The target is a DUF3990 domain-containing protein from Vibrio: MSKIFYHGSDDYLPPGTKLRNCVDYEGKWGAAGFYRGLEYHRPNKFTAHKDSVFLVKELEDLEYAGGGEEYTFLVVPKGDVTKHDMYWSTKVTELMDSGFCVESDVVKEAALKYWSGEASEAPAWEYMCKEAIVLRVFDWDVDSSLIKDARTVLEQKKILRREQTLCPS

The starting antibody Fv, numbered sequentially along each chain, is: VH: QVQLLQSGAELVRPGSSVKISCKASGYDSNYRSLHWVKQRPGQGLEWIGQINPKNGFKHYNGNFRDKATLTADKSSSTAYMHLSSLTSEDSAVYFCARGYRRRRNFKYWGQGTLVTVSA VL: DIQMTQSPASLSVSVGETVTITCRASENINNKLIWYQQKQGKSPQLLVYAASKLADGVPSRFSGSGSGTQYSLKINSLQSEDFGSYYCQHKGIFRATFGAGTKLEIK

Predicted complex (target, then binder):
Amino acid sequence: MSKIFYHGSDDYLPPGTKLRNCVDYEGKWGAAGFYRGLEYHRPNKFTAHKDSVFLVKELEDLEYAGGGEEYTFLVVPKGDVTKHDMYWSTKVTELMDSGFCVESDVVKEAALKYWSGEASEAPAWEYMCKEAIVLRVFDWDVDSSLIKDARTVLEQKKILRREQTLCPS
Amino acid sequence: QVQLLQSGAELVRPGSSVKISCKASGYDSNYRSLHWVKQRPGQGLEWIGQINPKNGFKHYNGNFRDKATLTADKSSSTAYMHLSSLTSEDSAVYFCARGYRRRRNFKYWGQGTLVTVSA
Amino acid sequence: DIQMTQSPASLSVSVGETVTITCRASENINNKLIWYQQKQGKSPQLLVYAASKLADGVPSRFSGSGSGTQYSLKINSLQSEDFGSYYCQHKGIFRATFGAGTKLEIK
Repeated sequence: MSKIFYHGSDDYLPPGTKLRNCVDYEGKWGAAGFYRGLEYHRPNKFTAHKDSVFLVKELEDLEYAGGGEEYTFLVVPKGDVTKHDMYWSTKVTELMDSGFCVESDVVKEAALKYWSGEASEAPAWEYMCKEAIVLRVFDWDVDSSLIKDARTVLEQKKILRREQTLCPS
Repeated sequence: QVQLLQSGAELVRPGSSVKISCKASGYDSNYRSLHWVKQRPGQGLEWIGQINPKNGFKHYNGNFRDKATLTADKSSSTAYMHLSSLTSEDSAVYFCARGYRRRRNFKYWGQGTLVTVSA
Repeated sequence: DIQMTQSPASLSVSVGETVTITCRASENINNKLIWYQQKQGKSPQLLVYAASKLADGVPSRFSGSGSGTQYSLKINSLQSEDFGSYYCQHKGIFRATFGAGTKLEIK
């Protein structure tokens, strides 16, 4: 069963739309420190940022994914998905803005942590794939209420599960 | 409905520091970065920076990078701004602000905190 | 950083007139342009986002337009409650820039 993710866009995307490298990523981000630093150190097995669709699992993480802000979509990735903590892309940007060259050990270390999927203390996960399918637009009145209700039910289940695992005696 | 409540007015000496707070309350499934804005008397609005309370990511206007330090306490839904090495140019009203849902515009604003730097 | 040039700095007009305030960005901001109204002694209030979309509760006499580097806020049939200061803003993901503001005074 495919997992559902979120994708932001300034344009409305009908259900069934195939998301690919459909935004001018290179034009928008090609000079940015994170792009230059991450791409310089990208291991061969990973798809380049310019050829990827960027998704998140938590709505709160869309803020950093750089997508459009007008619409939020529920999407399903097609094919392989890799997971990366945007803390490290932010670190690469910070280092390069401070004057470190892309070849430096400190930039390389941060870039490789990004590609390896290493978690920081408070990770902001982004997910990369080559293609995703739009399921529908996110309805902020209905869907956010459903997410909140689901989080409440999961918390109650954790409490009950904790009580059930205590040894009776 | 989000409400942003800021700490009270501050009267401080040059060279000192101040820490002001912004507490979010109300029902909100939309956790977004909190922004800080400066307005000197009779002057315009100046963006200071933003902090995401979920992960602590911070971004600053370059003019404030050595002046302001942003922190947040997720458990209390409170963000803080520390201003250091105060001068008379730091006398201003400071607002916190945030967006609604995914929008980056500032829909919600705090009431403002007046900081007066006086010898 | 993107710079926002807002004009005019002040404007004196009569109730019922039409006002246009302009904002120029130093580079294409792809309609990531916001307008705020601020009355004396109060916090700013959102008027327009995404260059042309009215915030909830904003009267239809306000309209935003523009694209690329050139943007405008238009107020048709000015009312007495419309005086105050107006600010444009570009807000990207990691940065925000306000215009210098326009003070709207009733003649």

Every structure and every effect on binding here is a computational prediction, not a measurement.

The first trial makes light Ile93Val+Phe94Ile in the starting design, our initial reference. Light Ile93 grazes target Trp29 and Glu63, and light Phe94 rests on target Tyr64. Predicted affinity is essentially unchanged. Both new residues meet Tyr64, and light Ile94 also reaches target Thr90 and Thr93, so smaller hydrophobic side chains seem adequate in this setting.

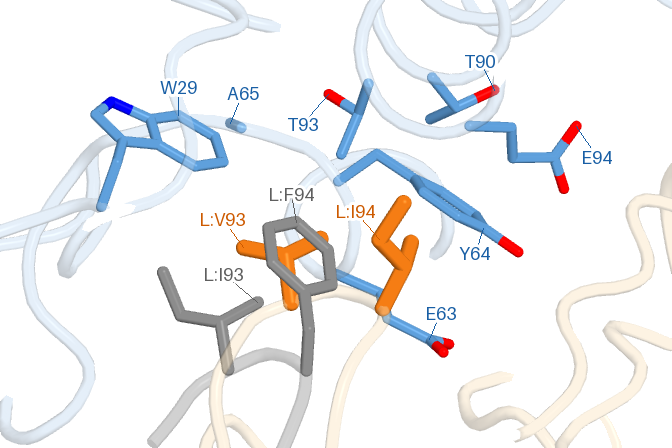
Light Ile93Val+Phe94Ile near target Tyr64, Thr90 and Thr93, with old side chains gray, new ones orange and target residues blue. Each close-up shows one of several predicted models, with close polar atoms joined by dashes; the text goes by what most predictions agree on, which may be fewer bonds.

Heavy Ser29Ala+Arg101Gly changes a serine at the interface's edge and an arginine that lies against target Trp140 and pairs with Asp141. Predicted affinity decreases. The glycine hardly reaches Trp140, although heavy Tyr100 now does. Losing the salt bridge without enough compensation may be the cost, but the alanine could contribute.

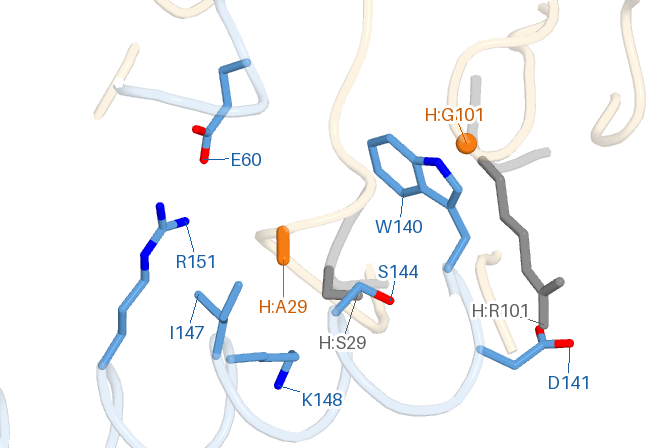
Heavy Ser29Ala+Arg101Gly near target Glu60, Trp140 and Asp141.

Next comes heavy Arg32Lys+Ser33Phe+Arg103Lys with light Lys32Thr. The arginines make only glancing contacts, the serine hydrogen-bonds to target Glu63, and light Lys32 bridges target Asp10 and Glu69. The result is a decrease in predicted affinity. All three new heavy residues contact the target, but light Thr32 has no stable partner, and heavy Asn52 loses its bond to Glu63. The lost polar interactions probably outweigh the added contacts.

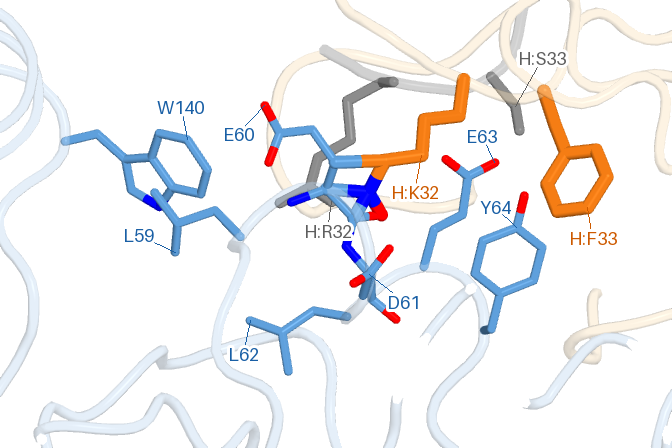
Heavy Arg32Lys+Ser33Phe beside target Glu63 and Tyr64.

Heavy Ser29Asn+Arg104Glu alters the peripheral serine and reverses the charge of an arginine paired with target Glu69. Predicted affinity holds steady. The glutamate still lies against Glu69, without the salt bridge or backbone hydrogen bond. The contacts do not explain why adjacent acids are tolerated.

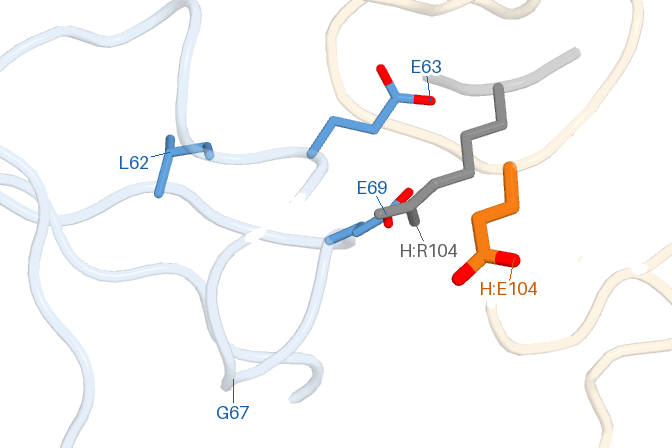
Heavy Arg104Glu beside target Glu63 and Glu69.

The next trial combines heavy Asn30Ser+Phe57Leu+Arg101Asp with light Lys32Met. The asparagine has no lasting contact, while the phenylalanine nestles among target Tyr64, Met86, Tyr87 and Ala124. The arginine pairs with target Asp141, and the lysine with Asp10 and Glu69. Predicted affinity decreases sharply, and the antibody cannot be placed reliably. Removing two positive charges and adding a negative one plausibly suits this acidic surface poorly, though no single mutation can be blamed.

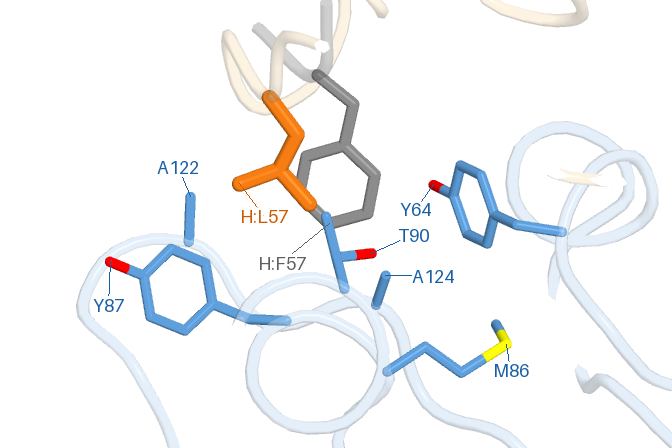
Heavy Phe57Leu with target Tyr64, Met86, Tyr87 and Ala124.

Heavy Ser33Gln+His59Phe replaces the serine bonded to target Glu63 and a histidine that skims target Thr90. There is little change in predicted affinity. The glutamine keeps the backbone bond and leans on target Glu63 and Tyr64, while the phenylalanine settles on Thr90. This packing may offset the lost side-chain hydrogen bond.

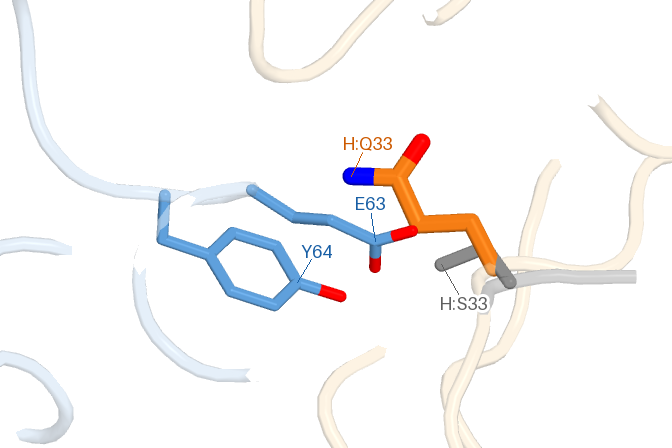
Heavy Ser33Gln beside target Glu63 and Tyr64.

In heavy Asn55Arg+Arg102Asn, the outgoing asparagine only brushes target Tyr64, Ala122 and Ala124. The outgoing arginine sits among target Leu62, Glu69 and Trp140, hydrogen-bonding to Gly68 and Thr72. Predicted affinity increases, and this design becomes the reference. Heavy Arg55 pairs with target Asp61, bonds to the Pro123 backbone and rests on Ala124, while heavy Asn102 retains Leu62, Thr72 and Trp140. The pair probably moves a positive charge to where it finds an acidic partner, at little cost to the old site.

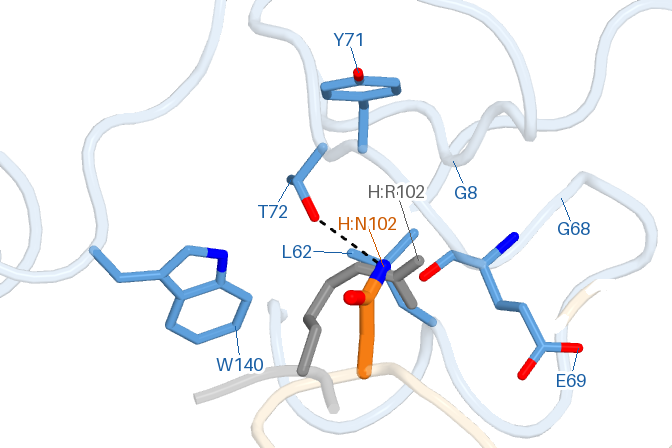
Heavy Arg102Asn among target Leu62, Gly68, Thr72 and Trp140.

Heavy Tyr31Arg+Lys58Phe exchanges a tyrosine lying on target Glu60 and a lysine just within reach of target Glu94. Predicted affinity stays level. The arginine forms a salt bridge with Glu60 and the phenylalanine contacts Glu94, but heavy Asn52 loses its bond to target Glu63. The gains and the loss may cancel.

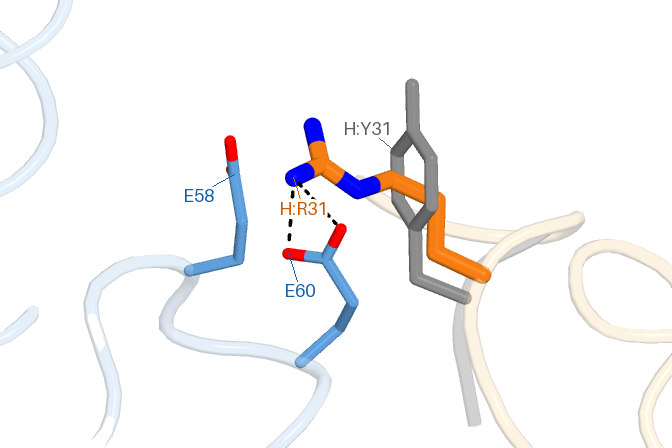
Heavy Tyr31Arg near target Glu58 and Glu60.

Heavy Arg101Ile is then tried with light Asn30Leu+Lys53His+Phe94Lys. On the target, the arginine engages Trp140 and Asp141, the asparagine the Gly27 and Lys28 backbones, and the lysine Asp10 and Glu70. The phenylalanine sits among Phe34, Tyr64, Thr90 and Thr93. A large decrease in predicted affinity follows, with no trustworthy model of the complex. Likely causes include the lost salt bridges and a charge placed in a partly aromatic pocket.

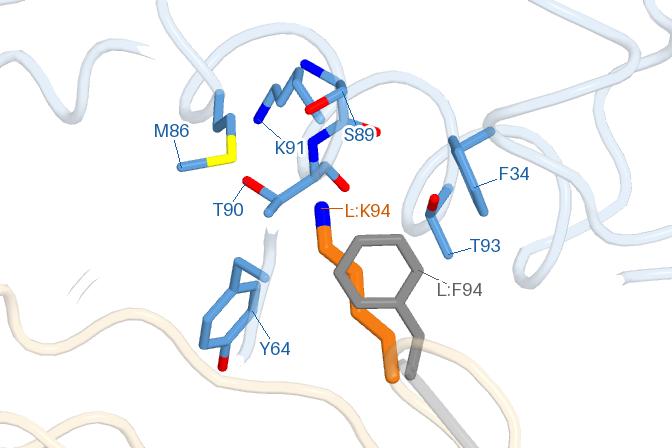
Light Phe94Lys, with the variant laid onto the earlier design's pose, near target Phe34, Tyr64 and Thr90.

Heavy Leu34Ile with light Asn30Tyr changes a leucine lacking stable target contacts and the asparagine bonded to the backbones of target Gly27 and Lys28. Predicted affinity increases, so both mutations enter the reference. The tyrosine keeps the Gly27 bond and lies against both residues. Its broad ring is the likelier cause, though the isoleucine, still away from the target, could help shape its loop.

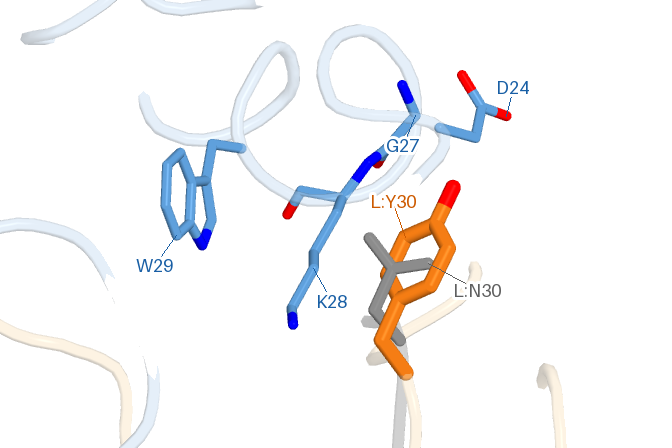
Light Asn30Tyr beside target Gly27 and Lys28.

Heavy Tyr27Met with light Phe94Tyr replaces a tyrosine touching target Lys148 and the phenylalanine in the target's Phe34 and Tyr64 pocket. No clear shift in predicted affinity results. The methionine has no persistent contact, while light Tyr94 keeps the old ring's partners. The Lys148 contact appears dispensable, and the pocket seems to accept a hydroxyl.

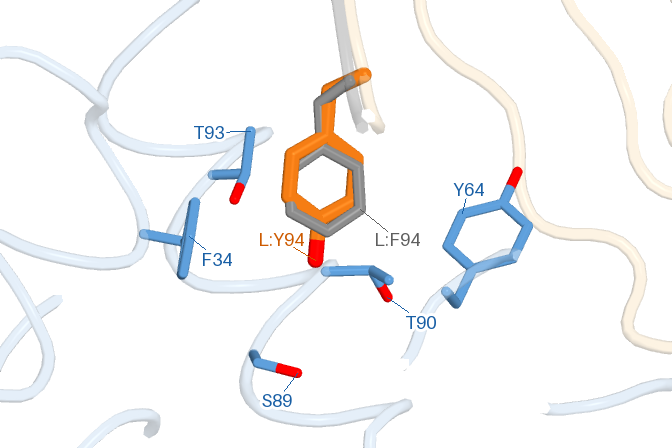
Light Phe94Tyr among target Phe34, Tyr64, Thr90 and Thr93.

Heavy Tyr27His+Arg101Gly revisits the tyrosine on target Lys148 and the arginine on target Trp140 and Asp141. Predicted affinity is about the same. Both replacements make only faint contact, but heavy Tyr100 now lies on Trp140 and hydrogen-bonds to Asp141. Those bonds did not appear in the earlier glycine trial and may explain why the arginine can be spared here.

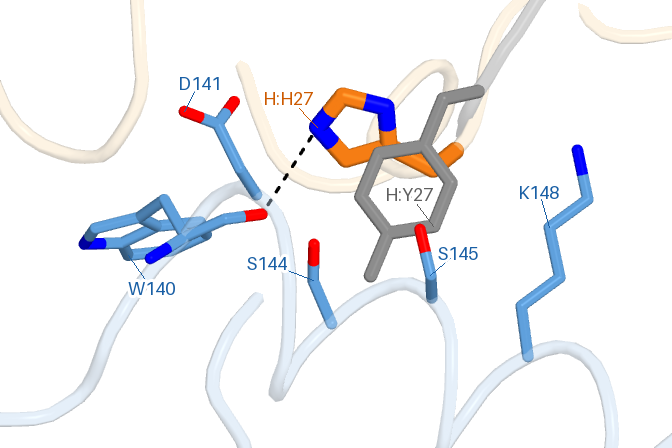
Heavy Tyr27His, with the old binder laid onto the new pose, near target Asp141, Ser144 and Lys148.

Heavy Arg32Gln+Asn52His+Arg101Gly is combined with light Phe94Tyr. Heavy Arg32 only grazes the target, heavy Asn52 bonds to target Glu63 and touches Tyr64, and the other two have the partners just described. This combination increases predicted affinity and becomes the reference. Heavy His52 bonds to the target's Glu60 backbone and lies against Glu60 and Tyr64, while light Tyr94 stays in its pocket. Heavy Tyr31 gains target Leu59 and Trp140, and heavy His59 bonds to Tyr64. Since the glycine and tyrosine mutations each appeared in neutral trials, a closer fit around heavy His52 is a plausible but unisolated cause.

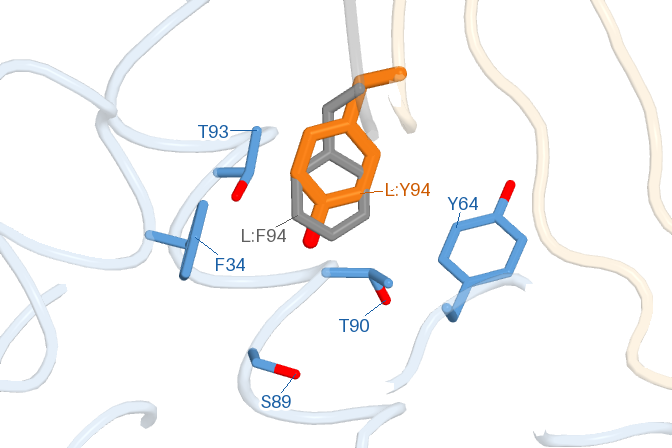
Light Phe94Tyr near target Phe34, Tyr64 and Thr93.

Heavy His52Arg with light Tyr94Leu replaces the histidine on target Glu60 and Tyr64 and the tyrosine on target Phe34, Tyr64 and Thr93. Predicted affinity decreases steeply. The arginine keeps the histidine's contacts, but the leucine misses Phe34, and heavy His59 no longer lies against Tyr64. Looser aromatic packing around Tyr64 may matter in this background, although these modest changes do not explain so large an effect.

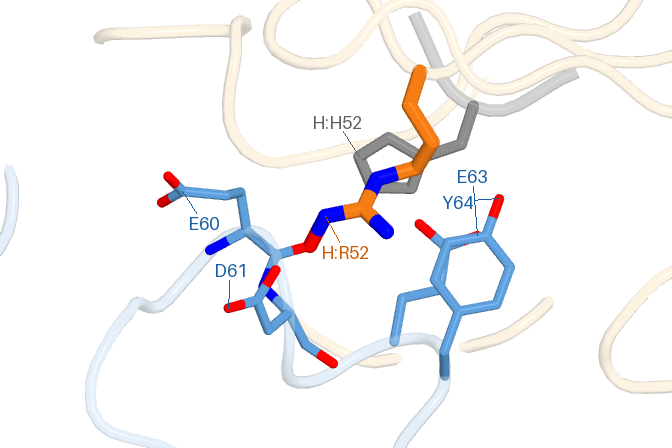
Heavy His52Arg beside target Glu60, Asp61 and Tyr64.

Heavy Tyr100Phe+Asn102Tyr alters a tyrosine hydrogen-bonded to target Trp140 and Asp141 and an asparagine contacting target Leu62 and Gly68. Here predicted affinity decreases. Heavy Tyr102 makes broader contacts, but heavy Phe100 lacks the hydrogen bonds, and heavy Arg103 loses its packing against target Glu70. The missing hydroxyl may be responsible, or the larger residue may crowd the loop.

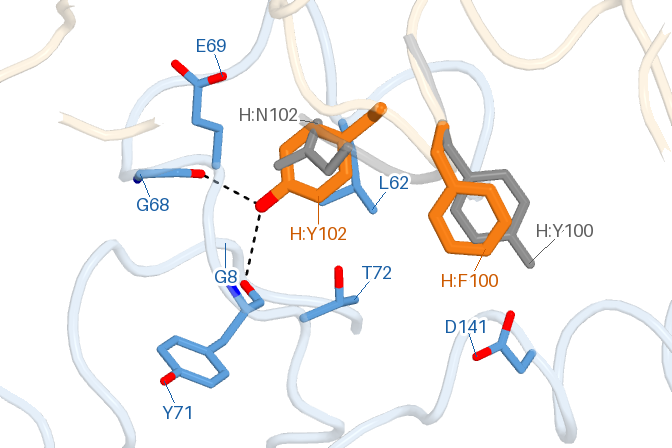
Heavy Tyr100Phe+Asn102Tyr near target Leu62, Gly68, Tyr71 and Asp141.

Heavy Tyr31Asn+His59Phe swaps a tyrosine spanning target Leu59, Glu60 and Trp140 and the histidine bonded to target Tyr64. Predicted affinity barely moves, and the reference stands. The asparagine only skims Glu60, while the phenylalanine meets target Tyr64, Thr90 and Thr93. Packing gained at one site perhaps balances that lost at the other.

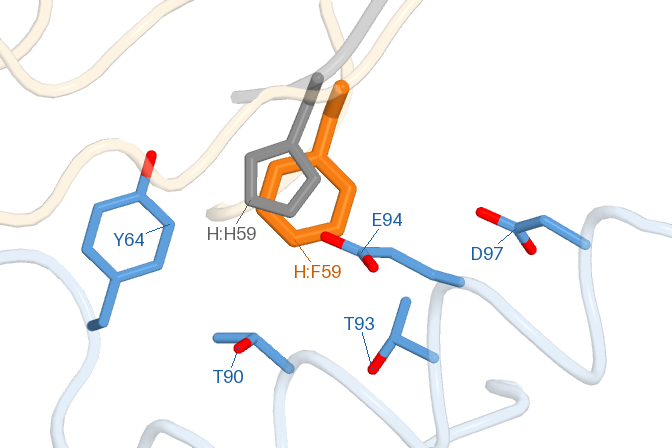
Heavy His59Phe near target Tyr64, Thr90 and Thr93.

The best design carries heavy Arg32Gln+Leu34Ile+Asn52His+Asn55Arg+Arg101Gly+Arg102Asn and light Asn30Tyr+Phe94Tyr, with a large increase in predicted affinity over the start and a confidently modelled interface. Its sequence is: VH: QVQLLQSGAELVRPGSSVKISCKASGYDSNYQSIHWVKQRPGQGLEWIGQIHPKRGFKHYNGNFRDKATLTADKSSSTAYMHLSSLTSEDSAVYFCARGYGNRRNFKYWGQGTLVTVSA VL: DIQMTQSPASLSVSVGETVTITCRASENIYNKLIWYQQKQGKSPQLLVYAASKLADGVPSRFSGSGSGTQYSLKINSLQSEDFGSYYCQHKGIYRATFGAGTKLEIK

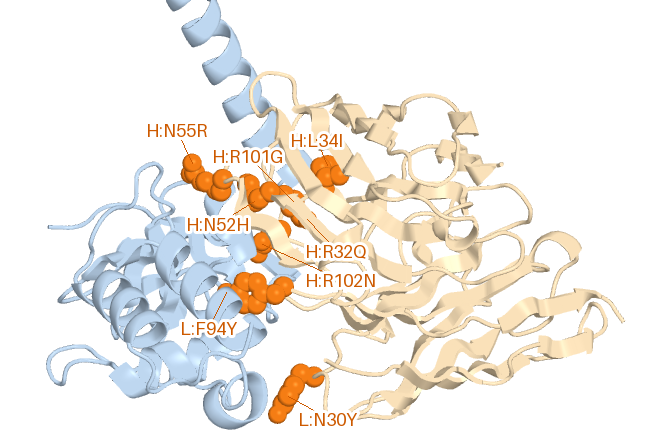
The final complex, with the target pale blue, the binder pale orange and side chains that differ from the start as orange spheres.

The predictions favor a binder that surrounds target Tyr64 with rings, supplied here by heavy His52, Phe57 and His59 and by phenylalanine or tyrosine at light 94. They also favor positive side chains that reach particular target acids: heavy Arg55 at Asp61, light Lys32 at Asp10 and Glu69, and light Lys53 and heavy Arg103 at Glu70. Placement seems to matter more than total charge, since heavy 104 tolerates glutamate and heavy 101 can be glycine when heavy Tyr100 bonds to target Asp141. The preferred design also has a tyrosine at light 30 against target Gly27 and Lys28, and compact polar residues at heavy 33 and 102 bonding to target Glu63 and Gly68.

The predictions disfavor combinations that strip the charge from light 32 or 53, put a lysine at light 94, remove the rings at heavy 52 and light 94 together, or drop the heavy Tyr100 hydroxyl while enlarging heavy 102. Because every trial changes several residues, each of these preferences remains an inference.